Reshaping a minibinder against ribonuclease HII

The starting design is a 64-residue minibinder set against ribonuclease HII from Mesomycoplasma ovipneumoniae. All structures and binding effects described here are inferred by computation, not measured.

Target sequence: MNTPTILYKENMFKLNIEDTLTQYNKILGIDEAGRDCCVRPLVVAGVVLPKNFKSDLINDSKKLLESKREKAYELIIQNAIEYKIEFASAEYVDEFNPKQATRNLMNKIVKEFNDIDLIITDFEPVTSTNIKQLNLIKGDSQSLNVAAASILAKVARD

Starting binder sequence: MTLVLIVSIPPDMSQEDQEKIREEAVKAYEKLGADNLIIAPDPEAAELIRKLADKARVIYLRSN

In silico complex, binder last:
């Protein structure tokens, strides 16, 4: 049984954790939008960006005005190797609670991608796969692929 | 100083056992007041992420 390791670092990640993970070529980032109480749907997006892809626009997206977020959305769909967006109604979320509904959509969306070496998420795990995962609290601040997925989910939801 | 908790959970462990370790990791994250929590797929990945830290606090989580 592997023993967990605990580390810390000040200012460790600025949307570049993929640069450290050089052993993985095809990295899937997954994030959701709409887990809170509102009438809009729950949206989960998955994005695979090219290895070594760089973008200043994606890196700043969560602080951007809606118009800049829409520009980042277009950049992502133009450059992604693969991307998918899944929706669940507010009624579905009420039936399964937000955590389980998010997990269900994430499990669904992962099956739509091929040959993934690593999955990175904004903490919530994908439970339907043996693919290696990196689950990051504040994942959209640390992973370019997760930040891209976050943008797709937010724009699609709106 | 930023406190980042890094926990390794192998993907070939049962989903039930993985969830138990995640729950323990979240409790430790909250109890420590850590700034971040990272769940890595194996110790090699965890060590690569650790190398980004100027200083590391290693806190042993009891595994079952």
């Amino acid at each position: 049984m592997n023993t967990p390791t605990i580390l810390y670092k000040e200012n460790m990640f600025k949307l570049n954790i993929e640069d450290t993970l050089t052993q993985y070529n095809k990295i899937l980032g997954i994030d959701e939008a709409g887990r809170d109480c509102c009438v809009r749907p729950l949206v989960v997006a998955g994005v695979v960006l090219p290895k070594n892809f760089k973008s200043d626009l994606i890196n700043d997206s969560k602080k951007l005005l809606e118009s800049k977020r829409e520009k980042a959305y277009e950049l992502i769909i133009q450059n992604a190797i693969e991307y998918k967006i899944e929706f669940a109604s507010a009624e579905y979320v009420d039936e399964f609670n937000p955590k389980q509904a998010t997990r269900n959509l994430m499990n669904k969306i992962v099956k739509e991608f091929n040959d993934i070496d690593l999955i990175i998420t904004d903490f919530e795990p994908v439970t339907s796969t043996n693919i290696k995962q990196l689950n990051l609290i504040k994942g959209d601040s640390q992973s370019l692929n997760v930040a891209a997925a976050s943008i797709l989910a937010k724009v699609a939801r709106d | 100083m930023t406190l980042v908790l890094i926990v390794s959970i192998p993907p070939d462990m049962s989903q039930e056992d993985q969830e138990k370790i995640r729950e323990e990791a979240v409790k430790a994250y909250e109890k420590l007041g850590a700034d971040n929590l990272i769940i890595a797929p194996d110790p090699e990945a965890a060590e690569l992420i650790r190398k980004l830290a100027d200083k590391a606090r290693v806190i042993y989580l009891r595994s079952n």

The binder's second strand lies alongside a target strand, with Leu37 and Ile39 forming backbone hydrogen bonds to target Ile137 and Asn135. Its first helix runs past target Phe123 and Pro125, and its second meets target Ile17, Thr20 and Leu134. Binder Glu19 and Asp42 form salt bridges with target Arg103 and Lys132, while the binder's first and third strands contact the target's N-terminal segment. Every substitution below is made in the binder, on the best design so far.

The first design has aspartate in place of Asn36, methionine in place of Ala40 and aspartate in place of Ser63. Asn36 grazes target Ile137, Lys138 and Gln142, Ala40 grazes target Gln133 and Leu134, and Ser63 makes no lasting contact. Together the substitutions seem to diminish predicted affinity, and the starting design is kept. The variant cannot be placed reliably. New charge or bulk on the pairing strand may be responsible, but the effects cannot be separated.

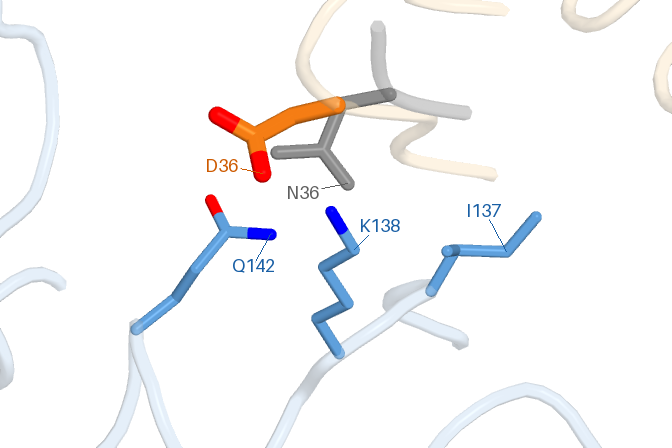
Aspartate (orange) in place of Asn36 (gray), with target Ile137, Lys138 and Gln142 (blue). In every panel, a dashed line is a polar contact in that particular model; only those that persist from model to model count as bonds in the text.

Next comes leucine in place of Ala45, a second-helix residue that only brushes target Tyr24. In predicted binding, this makes the binder superior to the starting design, and it is carried forward. Leu45 rests against target Leu134, although binder Ile38 loses its own contact there. The larger nonpolar side chain probably fills space that alanine leaves open.

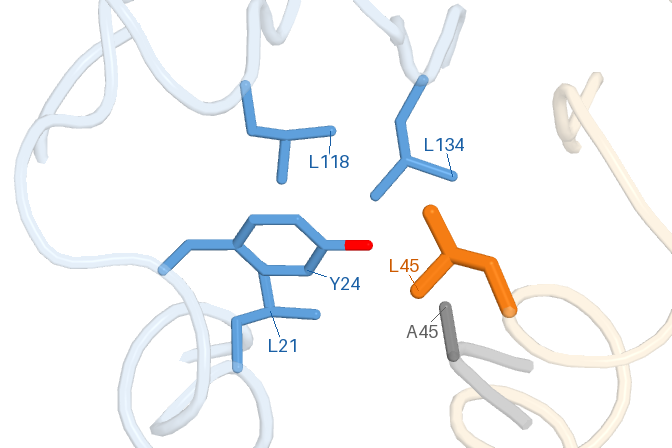
Leucine in place of Ala45, with target Leu21, Tyr24, Leu118 and Leu134.

Binder Arg22, in the first helix, lies against target Phe123 and Pro125 and hydrogen-bonds to target Asn135, but sits near the like charge of target Arg103. With asparagine in its place, predicted binding is weaker, so arginine stays. Asn22 only skims Pro125, and the contact between binder Leu45 and target Leu134 also disappears. Arginine's reach is apparently worth more than relief from the repulsion.

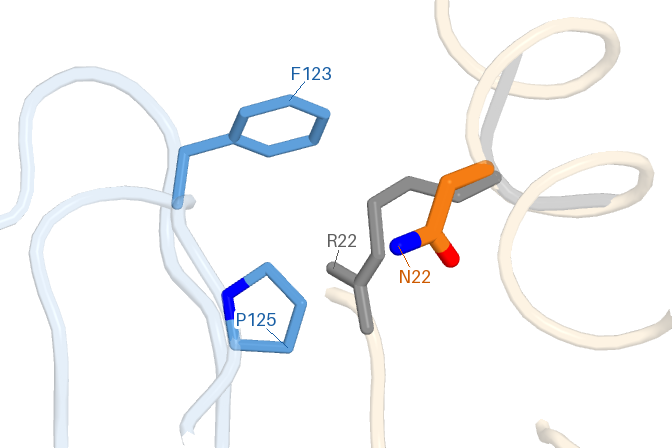
Asparagine in place of Arg22, with target Phe123 and Pro125 and the old binder laid onto the new pose.

Another design puts tryptophan in place of Leu37, serine in place of Leu52 and leucine in place of Lys55. Leu37 meets target Phe123 and Ile137, Leu52 meets target Thr20, and Lys55 grazes target Ile6. The predicted outcome is a steep decline, and the design is dropped. No dependable pose emerges. Tryptophan could crowd the paired strands, or serine could give up useful nonpolar surface, but neither is tested alone.

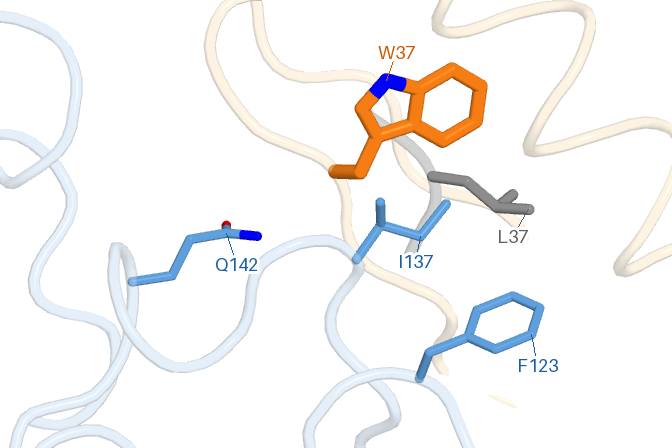
Tryptophan in place of Leu37, with target Phe123, Ile137 and Gln142.

Consider lysine in place of Thr2, glutamine in place of Glu19 and glutamate in place of Lys31. Thr2 brushes target Ile6, Glu19 at this stage bridges to both target Lys99 and Arg103, and Lys31 has no regular partner. Little effect on affinity is expected, and the best design so far stands. Gln19 gives up the salt bridges, while Lys2 gains a backbone hydrogen bond with target Glu10 and Glu31 stays unengaged. Losses and gains may cancel.

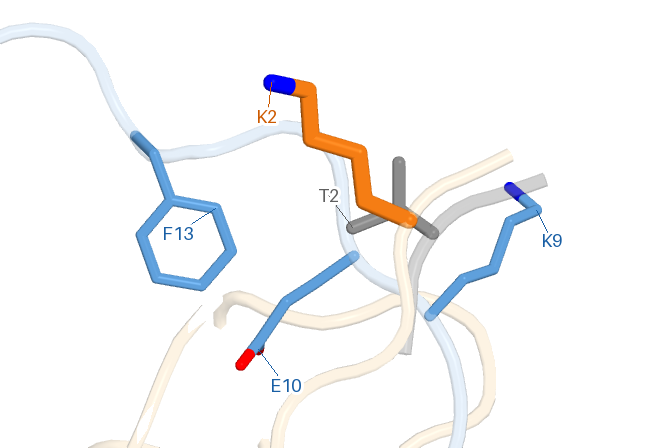
Lysine in place of Thr2, with target Lys9, Glu10 and Phe13 and the old binder laid onto the new pose.

The next variant has arginine in place of Glu19 and glutamine in place of Asp42, the acids that pair with target Lys99 and Arg103 and with target Lys132, respectively. It is predicted to be much the weaker binder and is set aside. Its position on the target is uncertain. Facing basic residues with a positive charge while removing another salt bridge is a plausible cause, though each substitution's share is unknown.

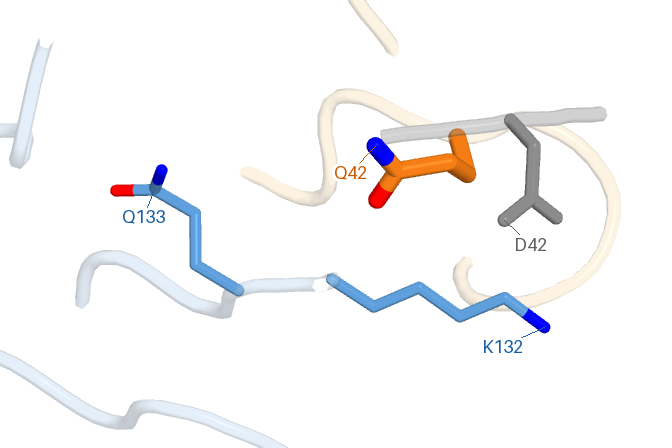
Glutamine in place of Asp42, with target Lys132 and Gln133.

Binder Leu52 sits in the second helix, against target Thr20. Tyrosine in its place seems to enhance predicted affinity and is adopted. Tyr52 keeps that contact and adds target Leu15, while binder Asn36 settles against target Gln142. The broad ring probably covers more of this surface than leucine can.

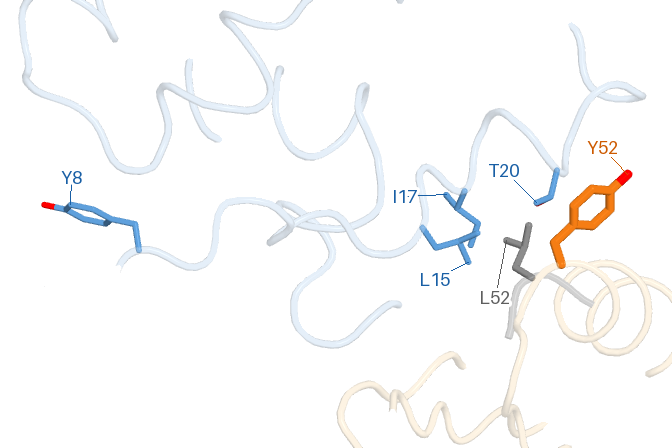
Tyrosine in place of Leu52, with target Tyr8, Leu15, Ile17 and Thr20.

Aspartate in place of Glu19 shortens the side chain that bridges to target Lys99 and Arg103. The resulting binder is computed to be superior to the best design so far and replaces it. Asp19 pairs with Arg103 alone, the pose shifts, and binder Leu37 loses touch with target Phe123. A shorter acid may hold its partner with less loss of flexibility, but the contacts themselves do not explain the gain.

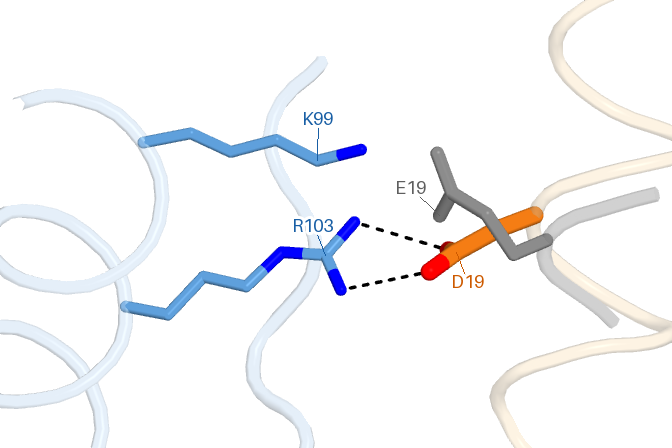
Aspartate in place of Glu19, with target Lys99 and Arg103.

Binder Leu61, on the third strand, has no lasting contact with the target. With valine in its place, modelled binding is stronger, and valine is retained. Val61 makes no contact either, but the pose moves: binder Leu37 regains target Phe123, and binder Arg22 hydrogen-bonds to that residue's backbone. The effect is presumably indirect, perhaps because valine suits a strand and adjusts the binder's own packing.

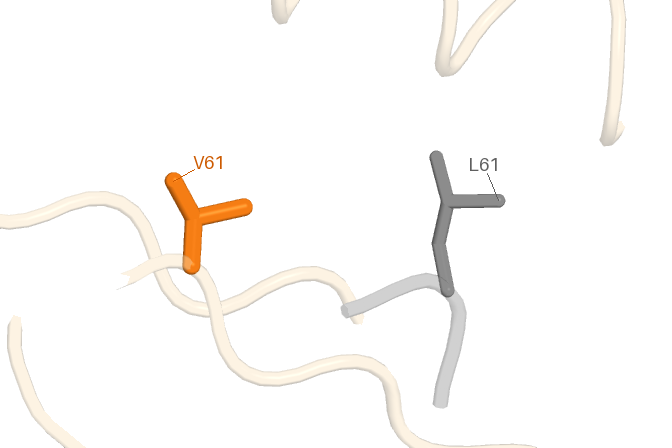
Valine in place of Leu61, with the old binder laid onto the new pose and no target residue near enough to draw.

The next design puts arginine in place of Ile39, which leans on target Phe123 and Asn135 and shares backbone hydrogen bonding with the latter. The computed outcome is a severe decline, so isoleucine remains. The variant has no trustworthy pose. A long, charged side chain is probably hard to accommodate where a compact, strand-favoring one meets an aromatic ring.

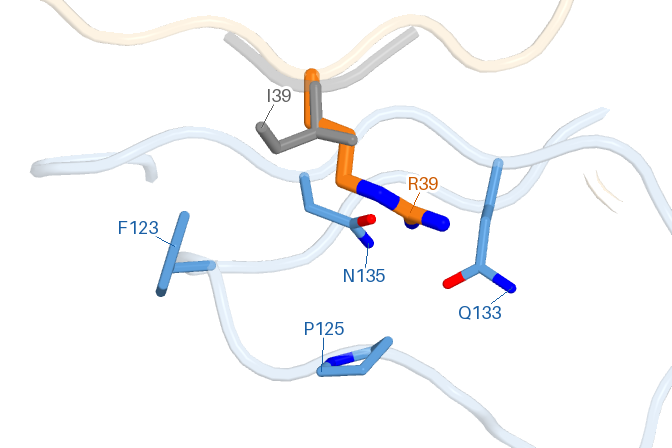
Arginine in place of Ile39, laid onto the earlier design's pose, with target Phe123, Pro125, Gln133 and Asn135.

Glutamate in place of Ser8 is combined with methionine in place of Ile49. Ser8 has no steady partner, whereas Ile49 touches target Ile17 and Leu134. The predicted effect on affinity is beneficial, and both are kept. Met49 also reaches target Leu21, binder Leu45 adds target Leu118 and Lys132, and binder Glu44 forms a salt bridge with that lysine, although some contacts elsewhere are lost. Flexible methionine may seat the helix better, but Glu8, which stays off the interface, could contribute indirectly.

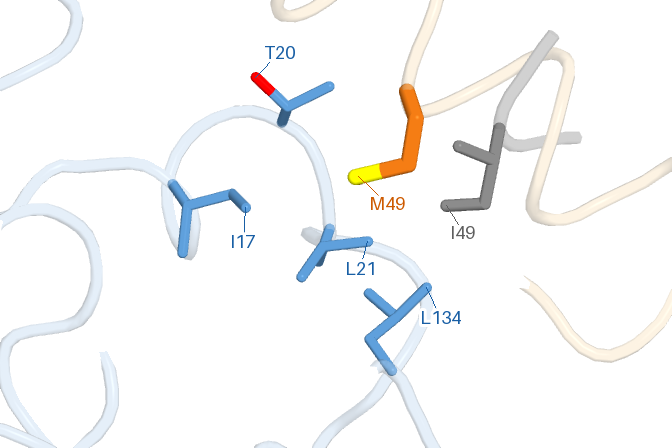
Methionine in place of Ile49, with target Ile17, Thr20, Leu21 and Leu134.

A variant is built with arginine in place of Thr2, a loop residue now without consistent target contact. It is predicted to be neither appreciably stronger nor weaker, and threonine stays. Arg2 finds no partner, which probably explains the indifference.

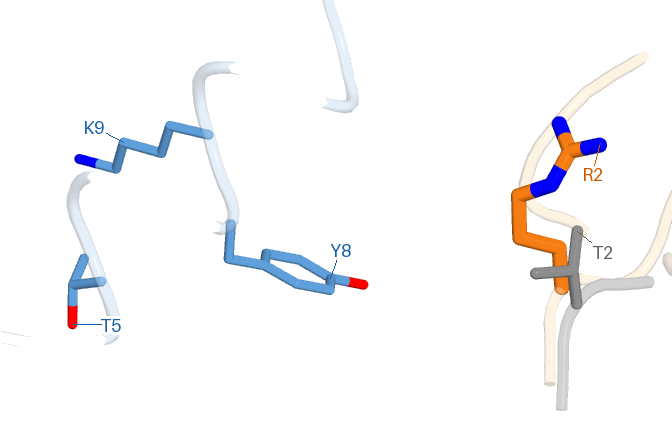
Arginine in place of Thr2, with target Thr5, Tyr8 and Lys9.

Binder Lys55, another loop residue, is also free of the target at this stage. Glycine in its place seems to leave predicted affinity intact and is not adopted. Gly55 merely grazes target Tyr8, suggesting that the interface needs little from this side chain.

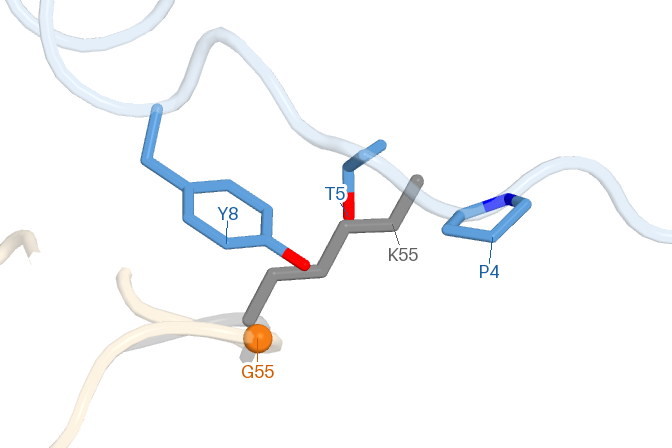
Glycine in place of Lys55, with target Pro4, Thr5 and Tyr8.

Glutamate in place of Arg57 reverses a charge on the third strand, which no longer holds the target at this position. In modelled binding, the variant is on par with the best design so far, which is retained. Glu57 is equally unengaged, so the charge presumably has little to act on.

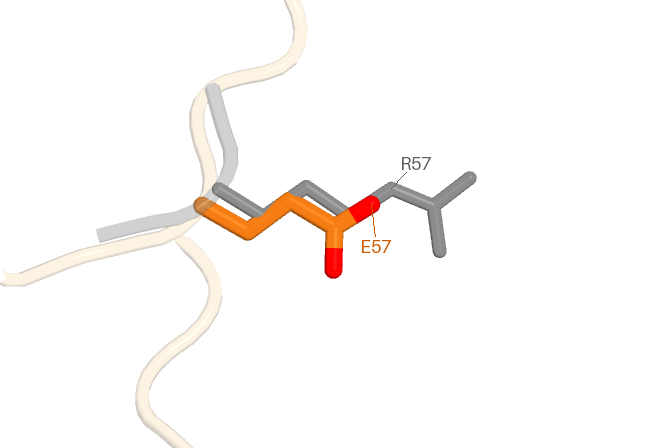
Glutamate in place of Arg57, with no target residue near enough to draw.

Binder Pro43 begins the second helix and makes no persistent target contact. With aspartate in its place, expected binding is about the same, and proline is kept. Asp43 gains no partner, and both residues generally suit the start of a helix.

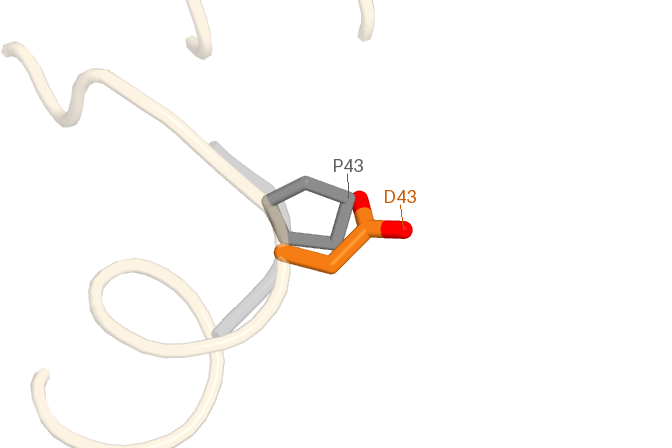
Aspartate in place of Pro43, with no target residue near enough to draw.

Another design combines serine in place of Asp12, glutamate in place of Arg57 and alanine in place of Ser63, none of which steadily touches the target. The predicted outcome is an improvement, and all are carried forward. The new residues also stay off the interface, so contacts offer no explanation. Since Glu57 alone made little difference, the gain probably involves the other substitutions or the combination.

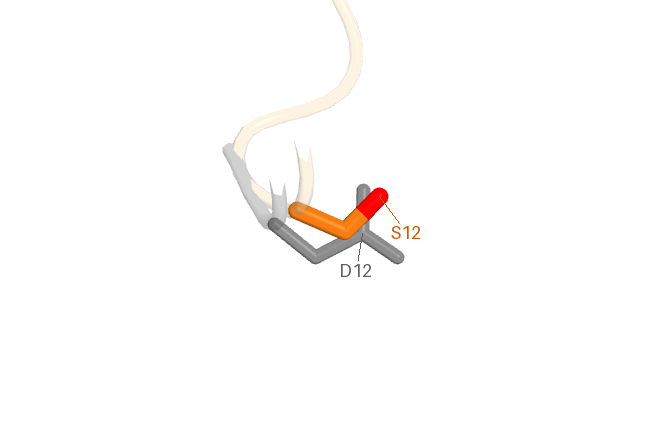
Serine in place of Asp12, with no target residue near enough to draw.

Now take phenylalanine in place of Asp42, the loop residue that forms a salt bridge with target Lys132. The computed effect on affinity is strongly detrimental, and aspartate stays. Phe42 lies against the lysine but cannot balance its charge. Loss of the acid is a likely cause, consistent with the earlier design containing Gln42.

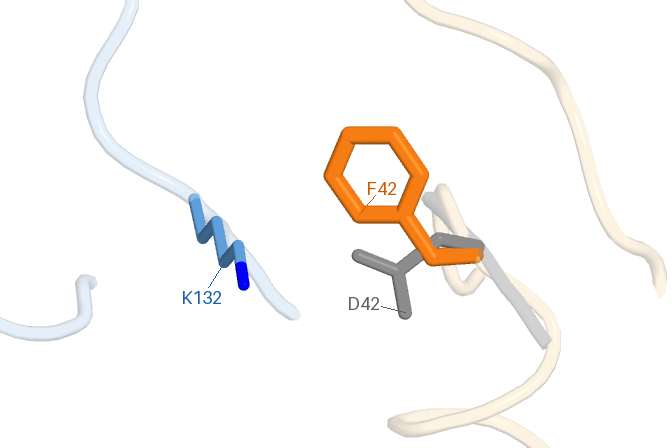
Phenylalanine in place of Asp42, with target Lys132.

A further variant puts leucine in place of Tyr52, which by now touches target Ile17, Thr20 and Gln142 and hydrogen-bonds to the glutamine. It is the weaker binder by prediction, so tyrosine remains. Leu52 keeps Ile17 and Thr20 but misses Gln142, and as the pose shifts, binder Leu45 and Leu48 lose target Leu118 and Leu21. Tyrosine's ring and hydroxyl appear to help position the whole helix.

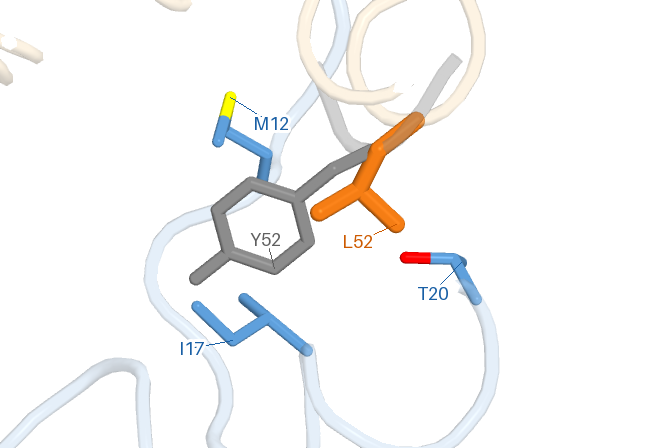
Leucine in place of Tyr52, with target Met12, Ile17 and Thr20 and the old binder laid onto the new pose.

The best design overall therefore carries Glu8, Ser12, Asp19, Leu45, Met49, Tyr52, Glu57, Val61 and Ala63. It is predicted to bind far better than the starting design, with a confidently modelled interface.

Final binder sequence: MTLVLIVEIPPSMSQEDQDKIREEAVKAYEKLGADNLIIAPDPELAELMRKYADKAEVIYVRAN

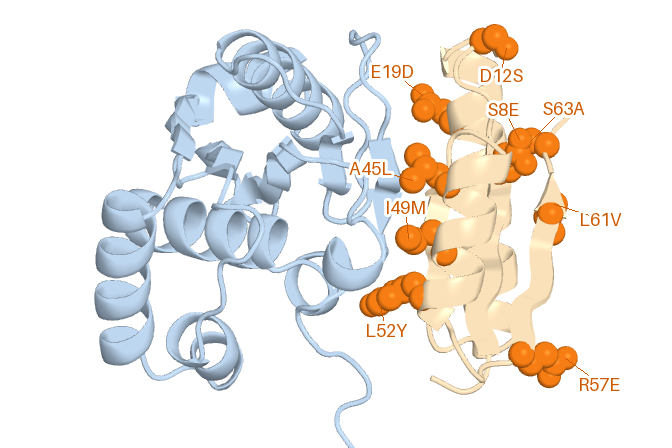
The final complex, with the target pale blue, the binder pale orange and side chains that differ from the start as orange spheres.

The predictions favor a binder whose strand pairs with target Asn135 and Ile137, with aliphatic residues at binder positions 37 and 39 against target Phe123. They favor substantial nonpolar side chains on the second helix, Leu45 and probably Met49, over the patch formed by target Ile17, Leu21, Leu118 and Leu134, with Tyr52 reaching target Thr20 and Gln142. Around this core, they favor aspartate at binder positions 19 and 42, facing target Arg103 and Lys132, and the long Arg22 reaching target Pro125 and Asn135. They disfavor arginine at binder position 39, an aromatic ring in place of the acid at 42, and smaller side chains at 22 and 52. Binder positions 2, 43, 55 and 57 appear tolerant, although Val61 suggests that a residue away from the interface can still influence the fit.